Interviewer: The target is a bacterial FecR protein domain-containing protein, with this sequence: MNDLRNIVSALVVSVFAWAPLMSHAQTEPVGFVKTVKGEAWITTAGQRVPAQLGTPVMQGSQLKTGPAGTLGVTFKDNTVMSFGPDTEMTVDEYLYAPAQGQLKLGTRLAKGSLNYVSGMLAKLKPEAVTVKTPGGIIGVRGTQFAATVQETP

The starting design is a 63-residue minibinder: NDDPDYSDTRFDIDTSNGKGVIVKKNGLTVIPLSDGDYDPDTMSFEEFIKKQLEKAKEKLKKQ

Backbone model:
């Protein structure tokens, strides 16, 4: 244990020393914003940015829309998710490596509304696609669905 | 308590040929759709959901 100067220097060096691993090991977008109206934001790794056409979506990203906002995202497997006003959704897991059988799309819809259009993940392995909500877990088999989550007494 | 109080109940949505069943439970409403049923250029998502919920109410009354 050393003085504060050594601790700060070690943290900075550790971040830079490990940053190349994080930069090229895991930070591929899983999808991109294709439409946005009104207010919408994407928070990734604690960094909140306004959603705009082309904004990347990462595994772990939280997507939010305002009271008059809408947001549309297309994932790498061509899954399309559109969100109505007052929506909060998190991309918990995304794996799309079909040659290696690695297929997963796990999301959590905390409130608001969703229009879901199936892509290749649901086609290849429908059981790998889930939308978790306070009211239940939606498993996808088919091409499209809409969902709304409202507070229930 | 920030733990999402979500249900472990799972329902699979099958929209093949419009055979899916509307699910309404615990504040969750899920409406299976056929390809092209929703066009955002012609109506808002909220209006579309309202129309689908009204159709579901008519089906339930026929039971």

Where do the two meet?

Designer: Every complex here is a computed model, and every binding outcome is a prediction from it rather than a measurement. Binder strand 1 pairs through backbone hydrogen bonds with target I137, G139 and R141, while binder strand 3 pairs with target Q144, A146 and T148. Binder I13, L28 and V30 gather around target I138, and F45, on the binder's helix, rests against target S113, L114 and N115.

Interviewer: What does L28Y do in strand 3?

Designer: That design ranks lower than the start. The leucine nestles against target T133, G135, G136 and I138, whereas with tyrosine the binder can't be placed reliably. The ring may be too bulky so near the target's backbone.

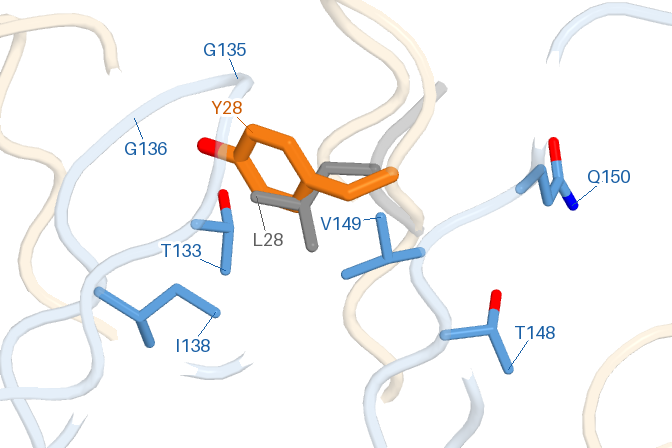
L28Y near target T133, G135, G136 and I138, with the old side chain in gray, the new one in orange and target residues in blue. In every panel, a dashed line is a polar contact in that particular model; a bond that most other predictions lack is treated as absent in the text.

Interviewer: And Y6F, in the binder's opening loop?

Designer: It ranks about the same, so the start remains the current lead. Tyrosine touches target P134, and phenylalanine also reaches R108, A110, K132 and T133. The hydroxyl seems dispensable, but the wider contact brings no predicted gain.

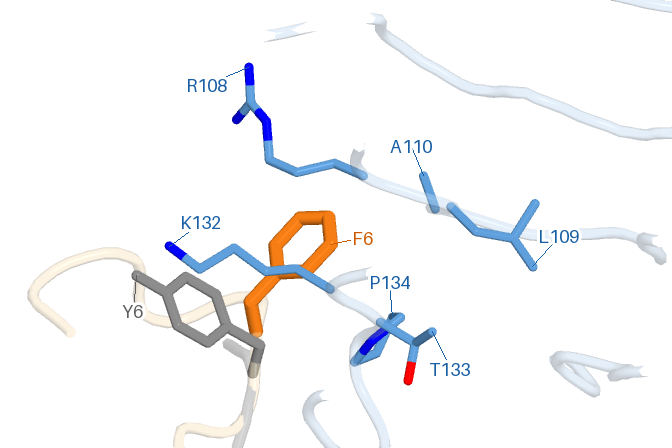
Y6F beside target R108, A110, K132, T133 and P134.

Interviewer: What about F11I in strand 1, with T15Y in the following loop?

Designer: Predicted binding is essentially unchanged, and neither is kept. Position 11 stops touching target G136 but holds its backbone bonds to I137 and G139. Position 15 trades hydrogen bonds with target R141 and T143 for contact with R141 and G142 and a bond to the Q144 backbone. Binder R10 also comes near target R141, another positive charge. Gains and losses may cancel.

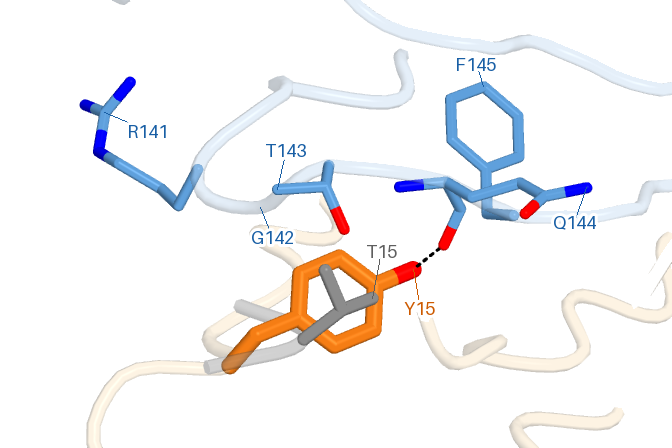
T15Y alongside target R141 through F145.

Interviewer: How do D12L in strand 1 and T29E in strand 3 fare together?

Designer: They are expected to hurt. Binder D12 only grazes target G139 and R141, and T29 pairs with the backbone of target T148. The changed design has no dependable placement, so the contacts can't say which change is responsible.

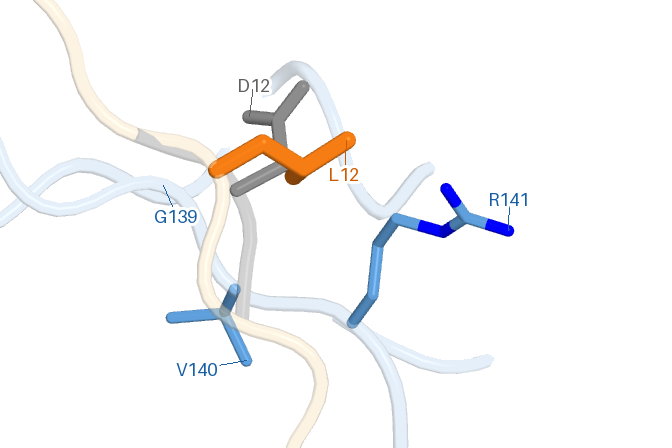
D12L near target G139, V140 and R141.

Interviewer: What happens with L28F?

Designer: It is predicted to bind more weakly than the current lead. As with tyrosine, leucine's fit against target T133, G135, G136 and I138 gives way to an uncertain complex. That suggests the trouble is the aromatic ring, with or without a hydroxyl.

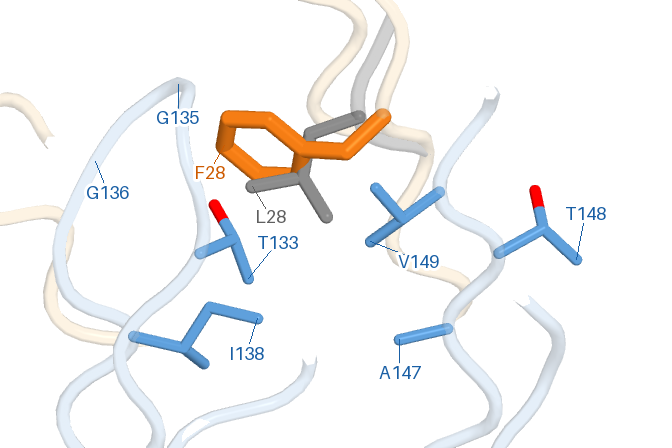
L28F among target T133, G135, G136 and I138.

Interviewer: And S7D, in the opening loop?

Designer: It is expected to make little difference, so serine stays. Aspartate preserves the backbone bond to target P134 and adds contact with G135. A main-chain bond is available to either residue, which may explain the tolerance.

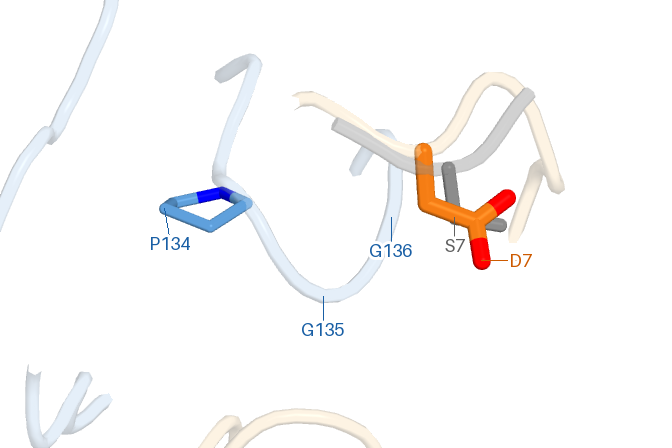
S7D next to target P134, G135 and G136.

Interviewer: What does D12T do?

Designer: The design ranks level with the current lead and isn't adopted. Threonine lies against target R141, which aspartate only brushes, and binder P4 meets target P134. A negative charge at position 12 appears unnecessary, despite the nearby arginine.

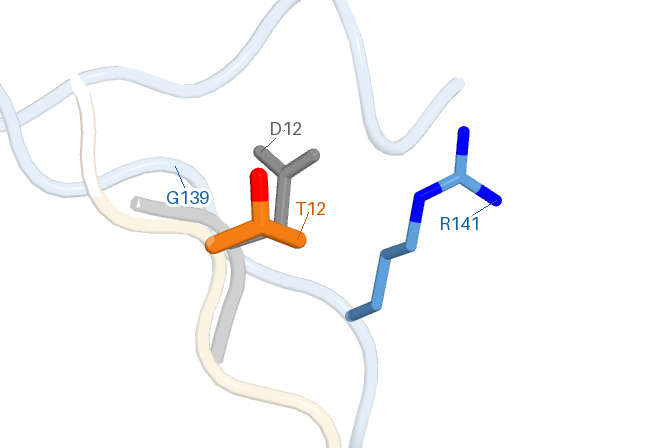
D12T with target G139 and R141.

Interviewer: How about L28I?

Designer: It ranks about the same, and leucine stays. Isoleucine still meets target T133, G135 and G136 but loses I138, while binder Y38 gains contact with target S82. A nonpolar side chain of leucine's size seems acceptable here, even with different branching.

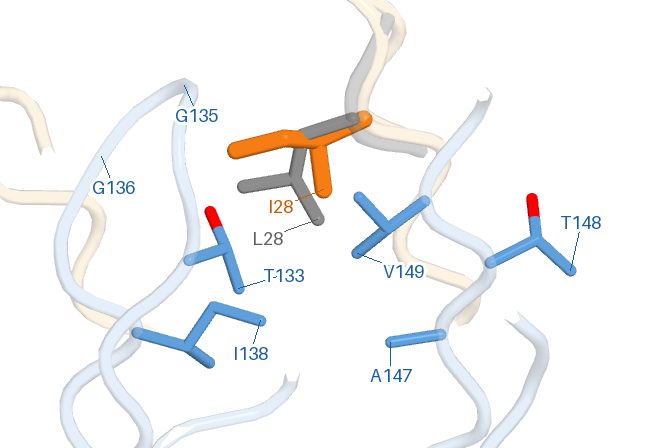
L28I near target T133, G135, G136 and I138.

Interviewer: What about G20A in a loop, with V30I in strand 3?

Designer: This design is expected to be a stronger binder and becomes the current lead, carrying both changes forward. Position 20 has no lasting target contact before or after. Valine 30 touches target I138 and F145, and isoleucine keeps only I138. Elsewhere, binder Y38 and P40 gain contact with target S82 and T35, respectively. Alanine might steady the loop, or isoleucine might fill the hydrophobic space better, but their effects can't be separated.

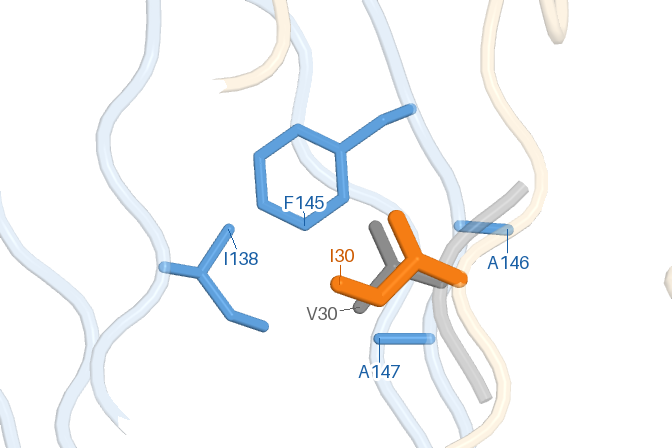
V30I beside target I138, F145, A146 and A147.

Interviewer: And I31L in strand 3, with I49D in the helix?

Designer: The pair ranks worse than the new lead. Position 31 keeps its backbone bond to target A146, while position 49 loses its faint contact with A146 and T148. Binder D35 gains a bond to target T143, but binder G36 loses one to target Q144. A charge may be unwelcome at a hydrophobic helix position, or leucine may suit the strand less well.

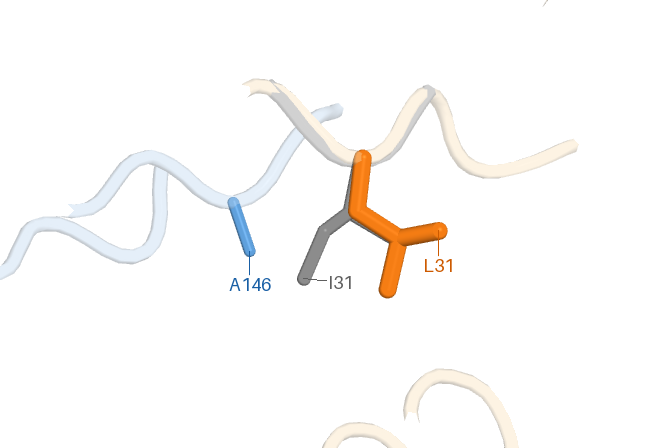
I31L next to target A146.

Interviewer: What do the loop changes N26A and S34E do?

Designer: Together they are expected to hurt. Binder N26 touches target G135 and hydrogen-bonds to its backbone, which alanine's side chain cannot do. Position 34 only skims target Q144 either way. The missing bond is a plausible cause, though binder Y38, P40 and F45 also lose contacts, and neither change appears alone.

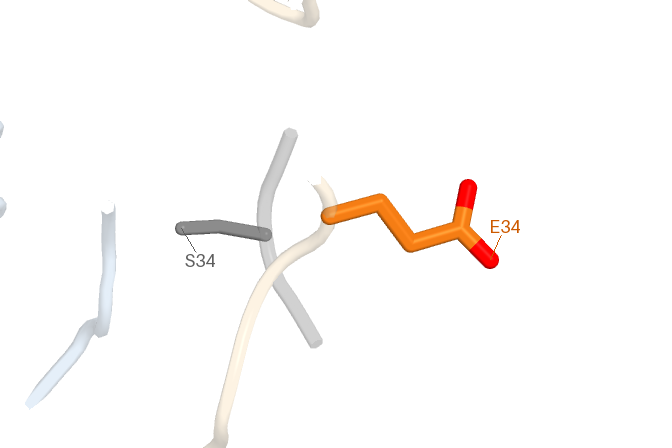
S34E, with the old binder laid onto the new pose and no target residue close enough to draw.

Interviewer: What about F48P, in the helix?

Designer: Weaker binding is predicted. Phenylalanine leans on target N115, which proline hardly reaches. Proline also lacks the backbone NH that helices use for hydrogen bonding, so it may disturb the fold. New contacts elsewhere, such as binder Y38 with target V117, apparently don't compensate.

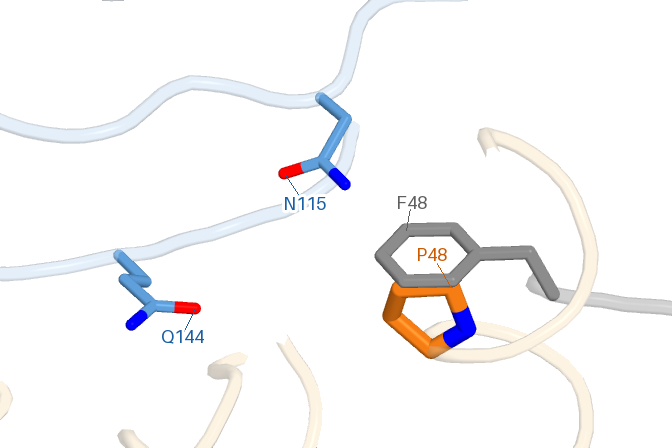
F48P near target N115 and Q144.

Interviewer: And G36P, in the loop after strand 3?

Designer: It ranks far lower. Glycine's backbone bonds to target Q144, while proline makes no persistent contact. The whole binder shifts, gaining some contacts but losing the bonds from its S7 and N26 to target P134 and G135. The loop probably needs a shape that glycine allows and proline's ring forbids.

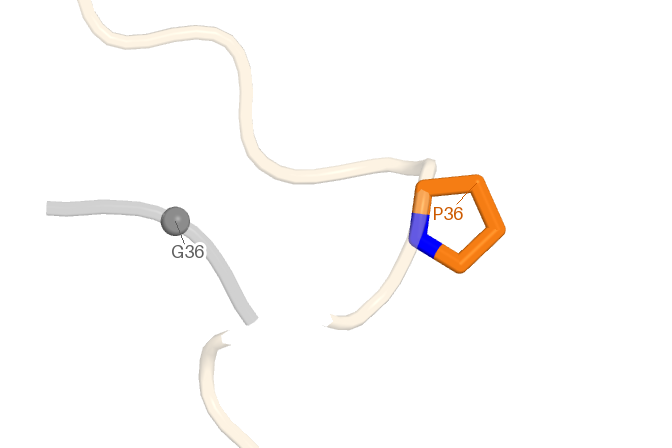
G36P, with the old binder overlaid on the new pose and no target residue near enough to show.

Interviewer: How does T15N with T29S fare?

Designer: That design is expected to be a much weaker binder. Position 15 loses its backbone bond to target R141 and just brushes G142, while serine 29 still pairs with target T148. Threonine branches at its beta carbon, which favors strands, so serine may loosen strand 3. The loop change could matter as well.

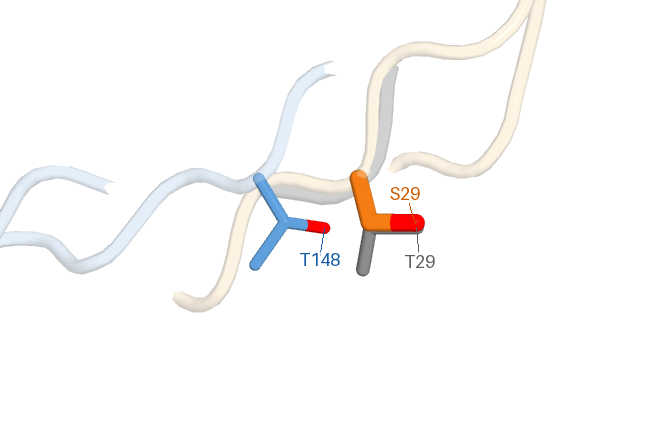
T29S beside target T148.

Interviewer: What about L28S with S34N?

Designer: It is predicted to bind far more weakly. In the current lead, L28 sits against target T133 and I138, and S34 scarcely meets target Q144. With both changed, no trustworthy arrangement emerges. I suspect the loss of leucine's hydrophobic bulk, but S34N may contribute.

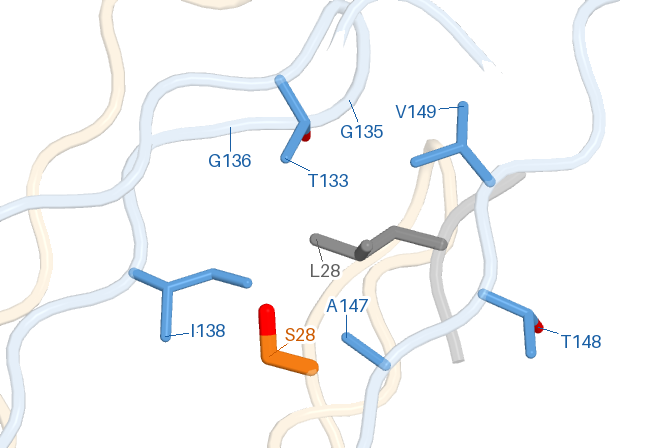
L28S, with the variant laid onto the earlier design's pose, near target T133, G135, G136 and I138.

Interviewer: And F45Y, in the helix?

Designer: It is expected to hurt a great deal. Phenylalanine covers target S82, F83, G84, S113, L114 and N115. Tyrosine touches only target T70 and S82, and binder Y38 loses its contact with S82. The ring seems to fit so closely that an added hydroxyl, which needs room and a polar partner, displaces it.

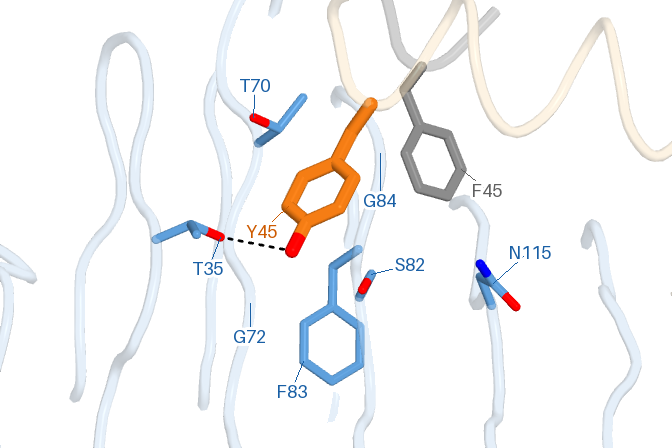
F45Y among target T70, S82, F83, G84 and N115.

Interviewer: What does I31M do?

Designer: The design ranks far worse. Methionine keeps the backbone bond to target A146 and even adds side-chain contact there, so the contacts don't explain the result. Like leucine, it lacks isoleucine's beta branch, which might support the strand or the binder's own core.

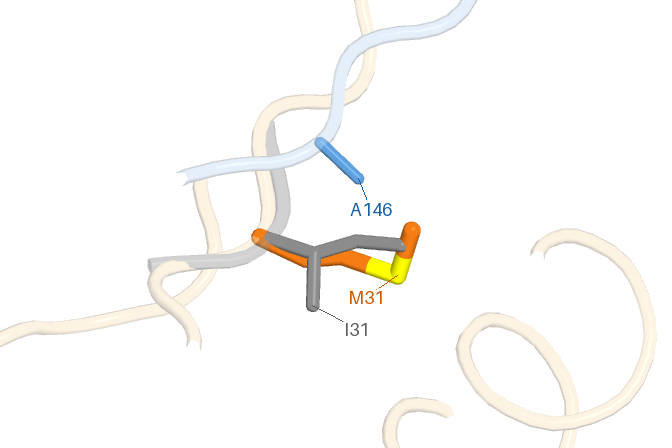
I31M alongside target A146.

Interviewer: How about P32A, in strand 3?

Designer: It is predicted to bind far more tightly and becomes the current lead. Proline only grazes target Q144 and F145, whereas alanine settles against F145. The backbones of binder L33 and S34 gain hydrogen bonds to target Q144 and T143, and binder S16 pairs with target R141, although binder G36 loses its bond to Q144. Proline fits poorly in a regular strand, so removing it probably lets this stretch lie closer along the target.

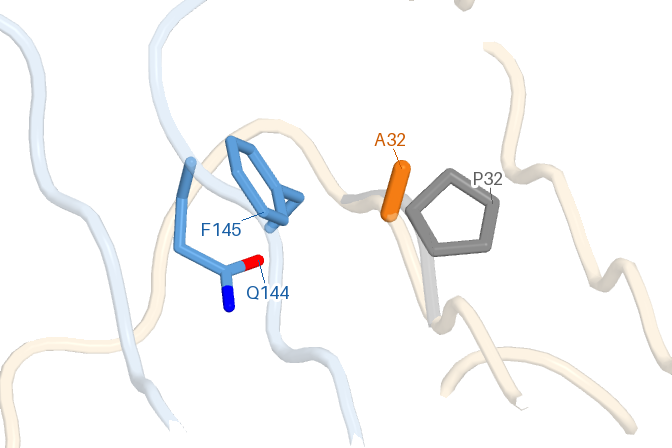
P32A next to target Q144 and F145.

Interviewer: And Y38E in the loop before the helix, with F48Y?

Designer: The pair ranks far below the current lead. Binder Y38 rests on target T70 and S82, and glutamate holds neither. Tyrosine 48 keeps the contact with target N115 and adds a hydrogen bond, but binder G36 loses its own bond to N115, and binder L33 and P40 lose interactions too. Either the missing ring at 38 or competition for N115 could be responsible.

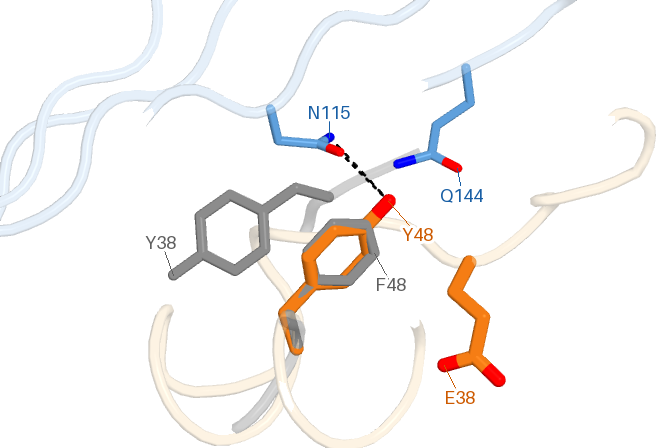
Y38E and F48Y, with the old binder laid onto the new pose and target N115 and Q144 shown.

Interviewer: Which design is best overall?

Designer: The one carrying G20A, V30I and P32A, which ranks far higher than the start and has a confidently predicted interface. Its sequence is: NDDPDYSDTRFDIDTSNGKAVIVKKNGLTIIALSDGDYDPDTMSFEEFIKKQLEKAKEKLKKQ

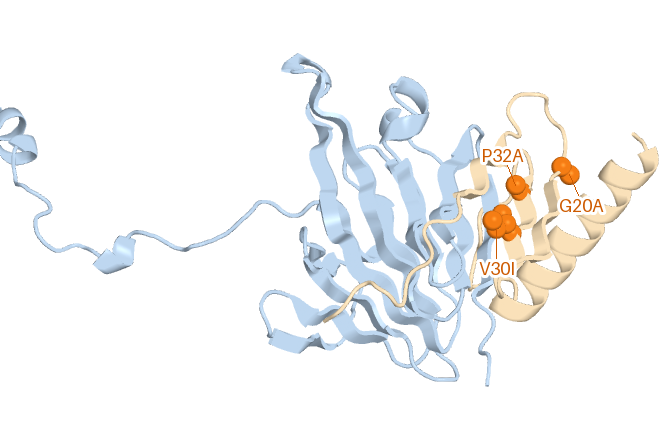
The whole final complex, with the target in pale blue, the binder in pale orange and the side chains changed by G20A, V30I and P32A as orange spheres.

Interviewer: So what does this target want from a binder?

Designer: The predictions favor backbone pairing along target I137 to R141 and Q144 to Q150, with hydrophobic side chains covering I138 and F145. On the binder, that means leucine or isoleucine at 28, isoleucine at 31 and alanine rather than proline at 32. Isoleucine at 30 is favored in company with alanine at 20. Beside the strands, they favor phenylalanine at 45 against target S82 to G84 and S113 to N115, phenylalanine over proline at 48, and glycine at 36. Keeping binder N26, T29 and Y38 looks prudent, though that evidence comes from paired changes.

They disfavor aromatic rings at 28, methionine at 31, a ring hydroxyl at 45 and proline at 32, 36 or 48. Binder positions 6, 7 and 12 tolerate modest changes, but extra contacts there bring no predicted gain in binding.